The target is a gamma-glutamylcyclotransferase from Alphaproteobacteria.

Target sequence: MSGAEQFLFACGSFQKEAVQERVFGHRLSGKPDALVGYRREPFVQPSTDASERVDGMVFRVTDADLAAADAYEPPNYRRSVVKTASGVLAWVYLRQI

Starting nanobody, numbered sequentially along the chain: QVQLVESGGGLVQAGGSLRLSCAASGNLGDVNLVGWYRQTPGSQRELVATITLNRAKNAGNTNYVDSVKGRFTISGDNAKNTVYLQMSSLKPEDTAVYYCNLLDIGYDYDTVYEYWGQGTQVTVSS

Modelled complex:
Amino acid sequence: MSGAEQFLFACGSFQKEAVQERVFGHRLSGKPDALVGYRREPFVQPSTDASERVDGMVFRVTDADLAAADAYEPPNYRRSVVKTASGVLAWVYLRQI
Amino acid sequence: QVQLVESGGGLVQAGGSLRLSCAASGNLGDVNLVGWYRQTPGSQRELVATITLNRAKNAGNTNYVDSVKGRFTISGDNAKNTVYLQMSSLKPEDTAVYYCNLLDIGYDYDTVYEYWGQGTQVTVSS
């Protein structure tokens, strides 16, 4: 399944190259970025405090990479598109209530 | 403490088959990322195949390097905490020490614990 390049924001285990290799079968190319208006604890979620932010990385990914990430993430998480601090539209896995 | 024990290596003629096993003991979390690596003398360890084992889901993802696609199959048995590498149509260039690597992913999906087995020799004669 070929797909256009997309972006994934991650602030956890996907930042580790060893995890990338096992989940995606290759290393990802990424740059530092952040989610403004989000809090990390107890889990990544929107915040009513606009000054809060979650630092992480934005990775260039394919549709195949996203399918692999979907299989890896917990069953109560779904990905949504958010705009990062740098202006990139990226997928992020968020806990569903 | 997690220990990994590889087995199933040996000497086989080209075109033959072997089944490697990697049995994990100890307390593991719900998500394990398991890879088979291989290494020849003087070279770096090379990833061969990977499987995601997620005990909370019915699906795992597998990946293979191009040189083994169609010949090797990685699979898992969550009840036995064991991962297998079924190797078919073996070639002399598959000769290597095969290592099992396991990443145990913490429930926070941030903490990662890494374990290696001691390796099992596979020798494919022409």

Every structure and binding outcome described here is a computational prediction, not a measurement.

## Mutant 1: L33F, L103D and D110N

With L33F, L103D and D110N together, predicted affinity for the target falls sharply. In the starting design, our first reference, L33 of CDR1 and L103 of CDR3 both lie against the target's V19 and R22, while D110 of CDR3 forms a salt bridge with its R40. The mutant cannot be placed reliably on the target. Extra bulk at 33, a charge on a hydrophobic patch at 103 and neutralization of 110 are all plausible costs, but we cannot separate them.

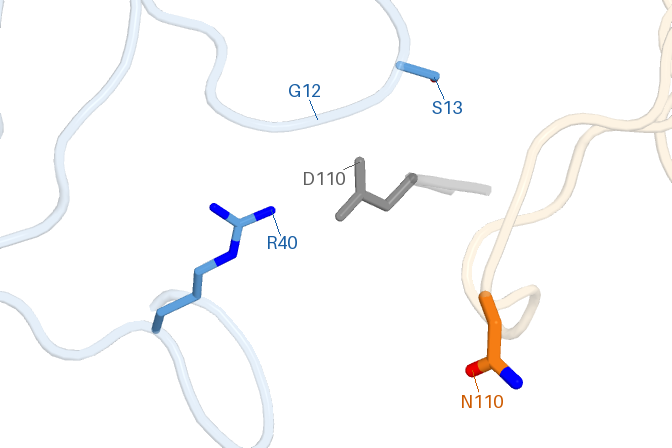
D110N, laid onto the reference pose near G12, S13 and R40, with the old side chain gray, the new one orange and target residues blue. Here and below, any dashes link polar atoms that lie close in one sampled model; the discussion ignores those that don't recur across predictions.

## Mutant 2: Y109N

Y109N is predicted to impair binding. Y109, in CDR3, hydrogen-bonds to the target's S13 through its main chain and to the backbone of Y72, and it rests against Y72, E73 and P74. With asparagine the binding mode becomes uncertain. A small amide presumably cannot fill the space of the ring, so the reference keeps tyrosine.

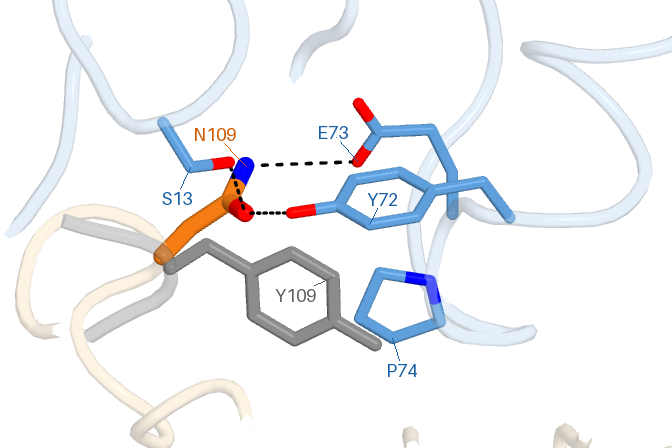
Y109N with the target's S13, Y72, E73 and P74.

## Mutant 3: I105F

I105F is likely a setback. The isoleucine, also in CDR3, sits against the target's Y72, and the phenylalanine mutant finds no dependable pose. Both side chains are hydrophobic, which suggests that this spot cares about shape: a flat ring may not fit where the branched chain does.

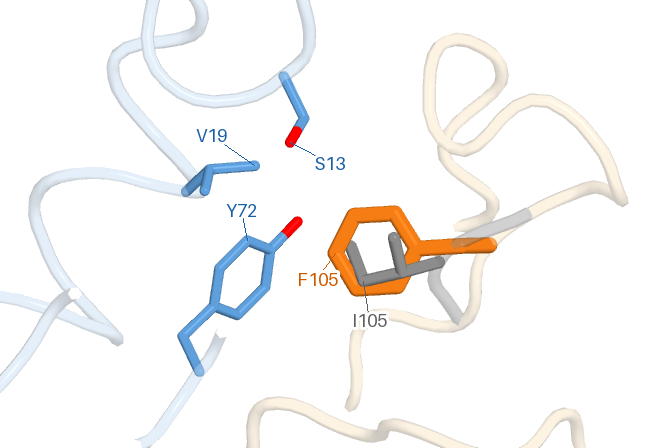
I105F beside the target's S13, V19 and Y72.

## Mutant 4: K57P

With K57P, affinity is expected to decrease. K57, in CDR2, hydrogen-bonds to the backbone of the target's D70 and E73 and lies along P75. Proline has neither the reach nor the donor group, and makes no lasting contact.

The nanobody also shifts. Its V31, L33 and N54 pick up contacts with the target's P74, R22 and A71, respectively, but Y37 lets go of R22 and L103 leaves V19. The gains apparently do not cover the losses, and lysine stays.

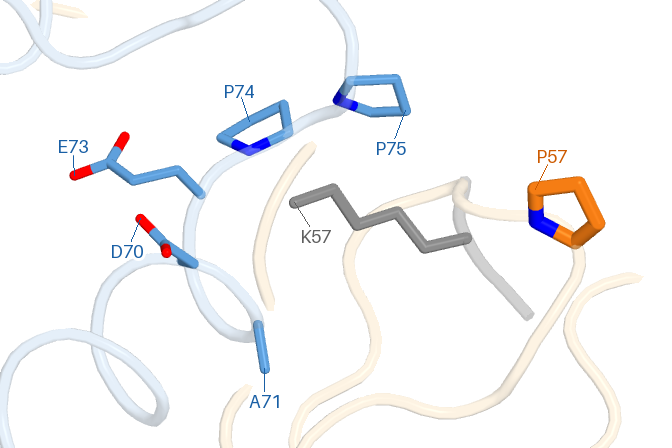
K57P with the target's D70, A71, E73, P74 and P75.

## Mutant 5: T52I, D104N and D110R

The combination of T52I, D104N and D110R is predicted to improve binding. In CDR2, T52 only grazes the target's R22, V23 and Y72, whereas isoleucine settles against V23, a natural hydrophobic partner. Position 104 in CDR3 has no persistent contact as either aspartate or asparagine.

At 110, the salt bridge to the target's R40 gives way to one with its E41. The new arginine also leans on G12 and R40, although this brings like charges close together. The packing at 52 or the new charge pairing could explain the gain, but neither is tested alone. All three replacements enter the reference.

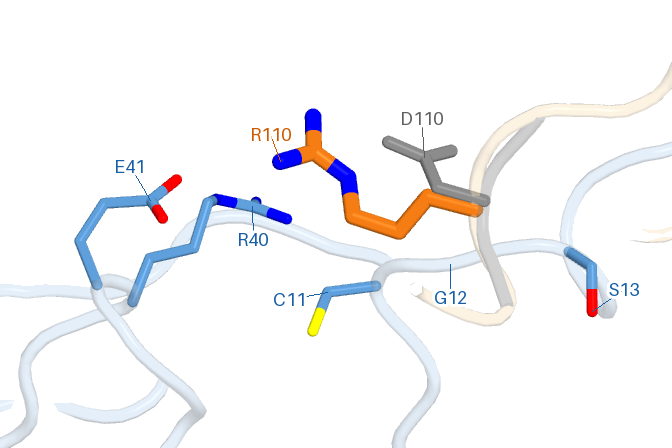
D110R among the target's C11, G12, S13, R40 and E41.

## Mutant 6: Y107F

Y107F is likely a wash. This CDR3 residue makes no sustained contact with the target, with or without its hydroxyl, so there seems to be little at stake. The reference retains tyrosine.

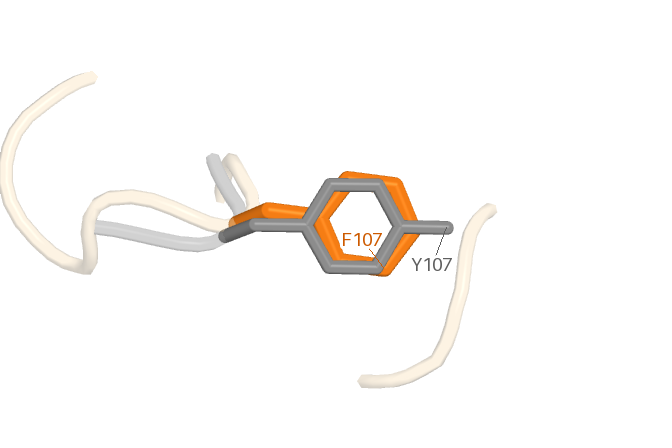
Y107F, with no target residue close enough to be drawn.

## Mutant 7: I105W

With I105W, affinity is expected to drop steeply. The isoleucine that meets the target's Y72 becomes a bulky indole, and the complex can no longer be modelled with confidence. The predicted penalty exceeds that of phenylalanine against the earlier reference, consistent with a tight space that accommodates rings poorly.

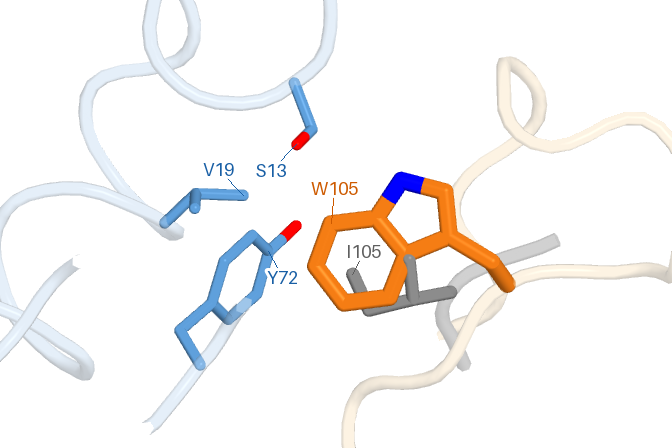
I105W beside the target's S13, V19 and Y72.

## Mutant 8: T50E

T50E is predicted to impair binding severely. T50, in CDR2, rests against the target's R22, and one might expect glutamate to pair with that arginine. Yet no convincing pose emerges. R22 is already surrounded by the nanobody's Y37, N101 and E114, so a longer, charged side chain may have no room. The target's nearby E21 could also repel it.

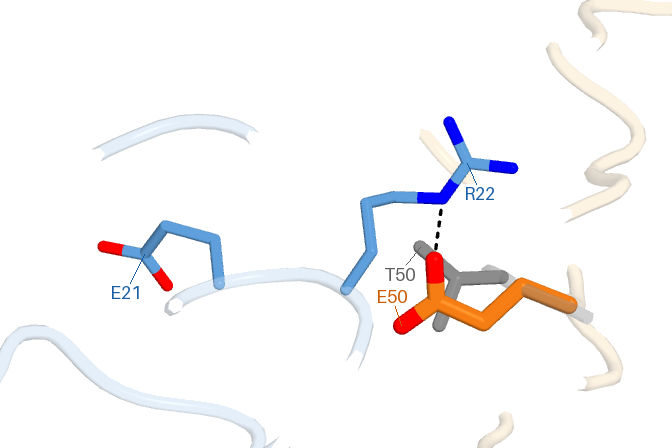
T50E near the target's E21 and R22.

## Mutant 9: L33P

L33P is likely a major improvement. In the current reference, L33 contacts the target's V19, R22 and Y72, and its backbone hydrogen-bonds to R22. Proline keeps the packing on R22 and Y72, exchanges V19 for V23 and loses the hydrogen bond.

That exchange hardly explains so large a gain. My guess is that the compact ring suits this surface while holding CDR1 in a favorable conformation. P33 joins the reference.

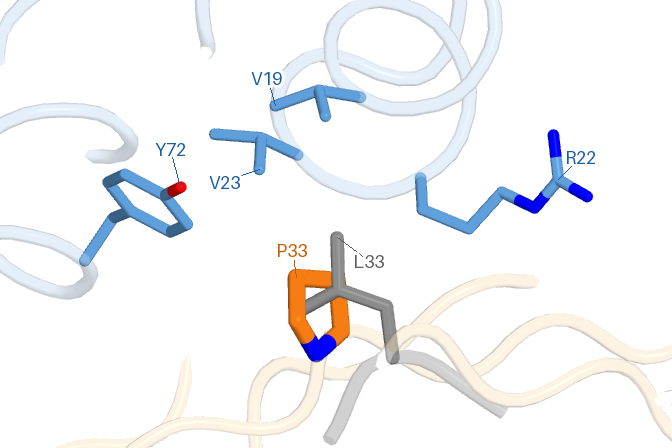
L33P against the target's V19, R22, V23 and Y72.

## Mutant 10: V34L, G35S and R110H

With V34L, G35S and R110H, computed affinity decreases substantially. In CDR1, V34 and G35 only brush the target's R22. Serine does likewise, and leucine loses even that touch. Histidine at 110 contacts the target's G12 but gives up the salt bridge to E41 and the packing on R40.

Elsewhere, the nanobody's N54 gains a hydrogen bond to the backbone of the target's E73, while Y37 loses its bond to E21, N101 its packing on R22 and L103 its contact with A18. Either the missing salt bridge or crowding at the base of CDR1 could be responsible. None of these replacements is kept.

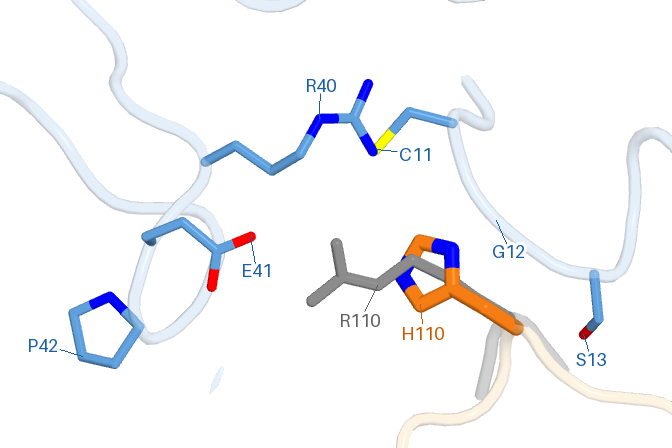
R110H among the target's C11, G12, S13, R40, E41 and P42.

## Mutant 11: V31P, G35N and I105S

Together, V31P, G35N and I105S are expected to weaken binding a great deal. V31 of CDR1 and I105 both press on the target's Y72, and G35 sits at the edge of R22. The mutant has no trustworthy pose from which to read new contacts. Serine removes hydrophobic surface, proline constrains the backbone and asparagine adds a side chain where there was none; any of these might contribute.

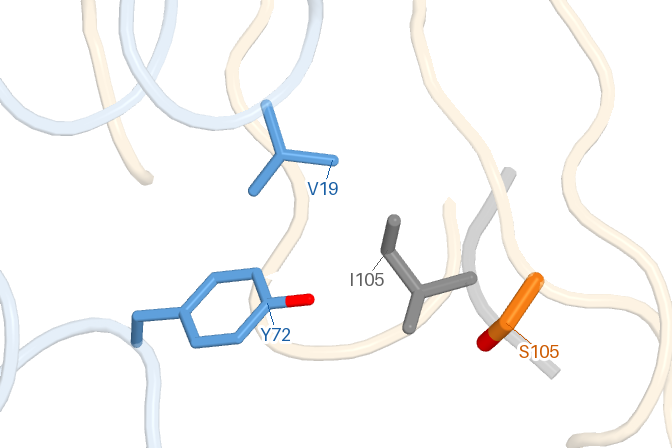
I105S, laid onto the reference pose near the target's V19 and Y72.

## Mutant 12: V34T

V34T is likely an improvement. Valine and threonine both make only glancing contact with the target's R22, so the interface offers no explanation. Threonine keeps the size and branching of valine while adding a hydroxyl, which may help the local structure of the nanobody. T34 is carried into the reference.

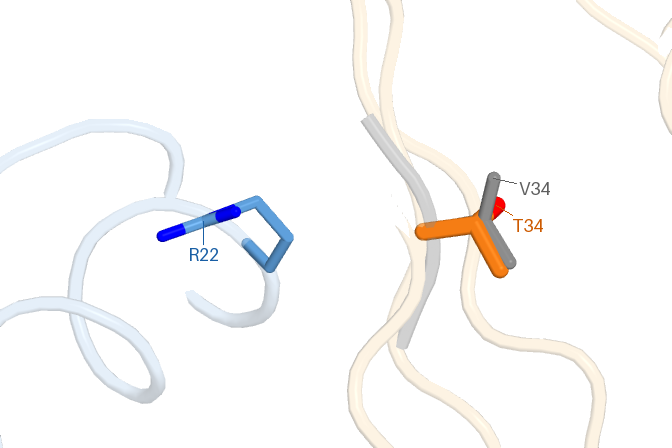
V34T near the target's R22.

## Mutant 13: T34F

With T34F, predicted affinity goes down. Phenylalanine remains just as marginal to the target's R22 as threonine, so again the contacts tell us little. Position 34 commonly points into the nanobody core, where a large ring could disturb the support for CDR1. Threonine stays.

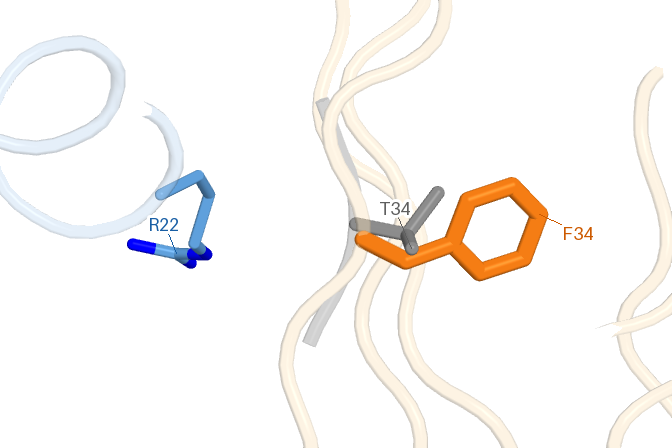
T34F near the target's R22.

## Mutant 14: N101E

N101E is predicted to damage binding heavily. N101, at the start of CDR3, hydrogen-bonds to the target's R22. Glutamate packs against that arginine and forms a salt bridge with it, so the contacts alone would suggest a gain. However, R22 already pairs with the nanobody's E114, and burying another carboxylate may cost more in lost hydration than it returns. The neutral amide is retained.

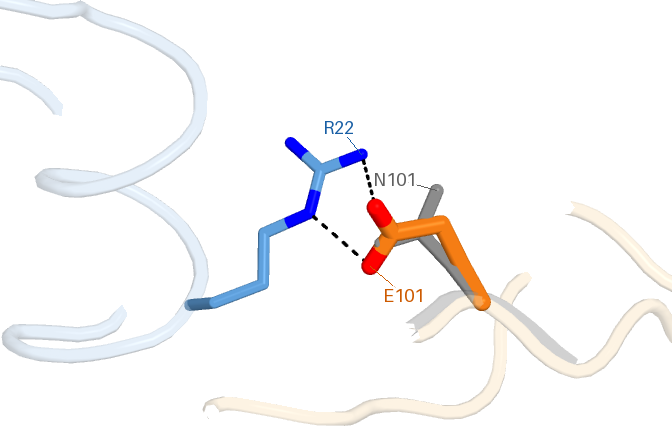
N101E with the target's R22.

## Mutant 15: I105L

I105L is likely a serious setback. Leucine still contacts the target's Y72, and the nanobody's I52 gains a contact with A71. But N54 loses its hydrogen bond to the backbone of the target's Y72, and Y109 loses its main-chain bonds to S13. Since leucine and isoleucine are the same size, the exact branching appears to matter, perhaps by setting the position of CDR3.

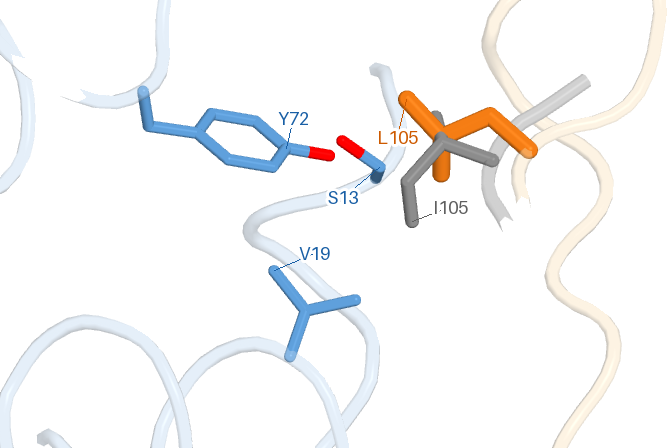
I105L beside the target's S13, V19 and Y72.

## Mutant 16: K57D

With K57D, affinity for the target is expected to decrease. Aspartate keeps neither the lysine's hydrogen bonds to the target's D70 and E73 backbone nor its packing on P75. The nanobody's N54 also loses its bond to the backbone of Y72. As with proline, the likely problem is the absence of a long donor reaching the carbonyls at the end of this helix.

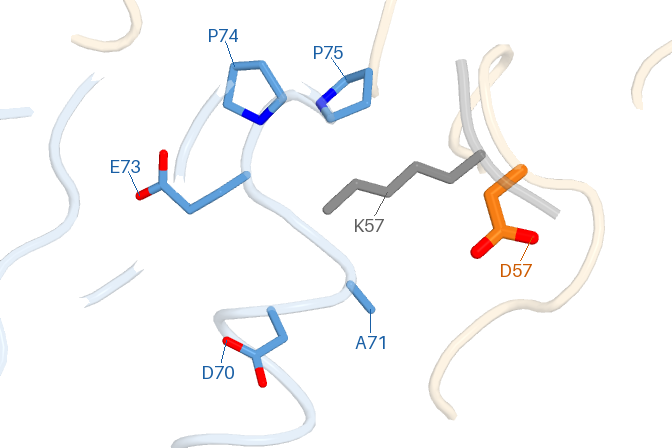
K57D with the target's D70, A71, E73, P74 and P75.

## What the predictions favor

The best design overall is mutant 12, which carries L33P, V34T, T52I, D104N and D110R. It is predicted to bind far better than the starting nanobody, and its interface is modelled with confidence.

Final sequence: QVQLVESGGGLVQAGGSLRLSCAASGNLGDVNPTGWYRQTPGSQRELVATIILNRAKNAGNTNYVDSVKGRFTISGDNAKNTVYLQMSSLKPEDTAVYYCNLLNIGYDYRTVYEYWGQGTQVTVSS

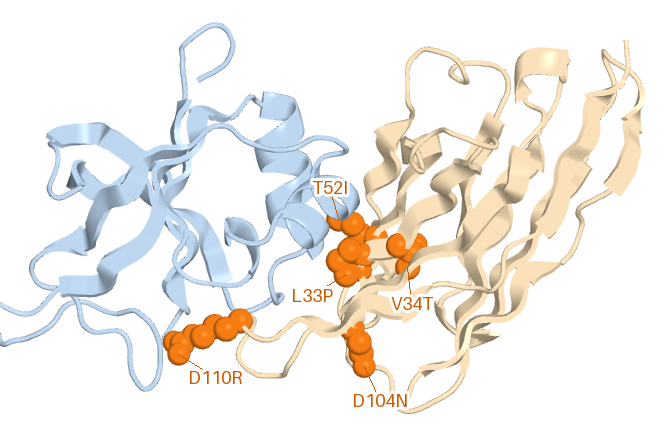
The final complex, with the target pale blue, the nanobody pale orange and the side chains that differ from the start as orange spheres.

The modelled interface centers on the target's R22 and Y72. Around Y72 and the neighboring V19 and V23, the predictions favor closely fitted hydrophobic side chains: proline at nanobody position 33 and specifically isoleucine at 105, supported by V31, I52 and L103. Around R22, they favor small, neutral residues at 50 and 101, alongside Y37 and the existing salt bridge from E114.

At the edges, they favor lysine at 57 to reach the target's backbone at D70 and E73, and tyrosine at 109 to cover Y72 and P74 while its main chain bonds to S13. Arginine at 110 pairs with the target's E41, though its benefit is never isolated. Behind the interface, a small threonine is preferred at 34, and the hydroxyl of Y107 seems dispensable.

The predictions argue against extra acids at 50 or 101, rings or even leucine at 105, a bulky residue at 34, and shorter side chains at 57 or 109.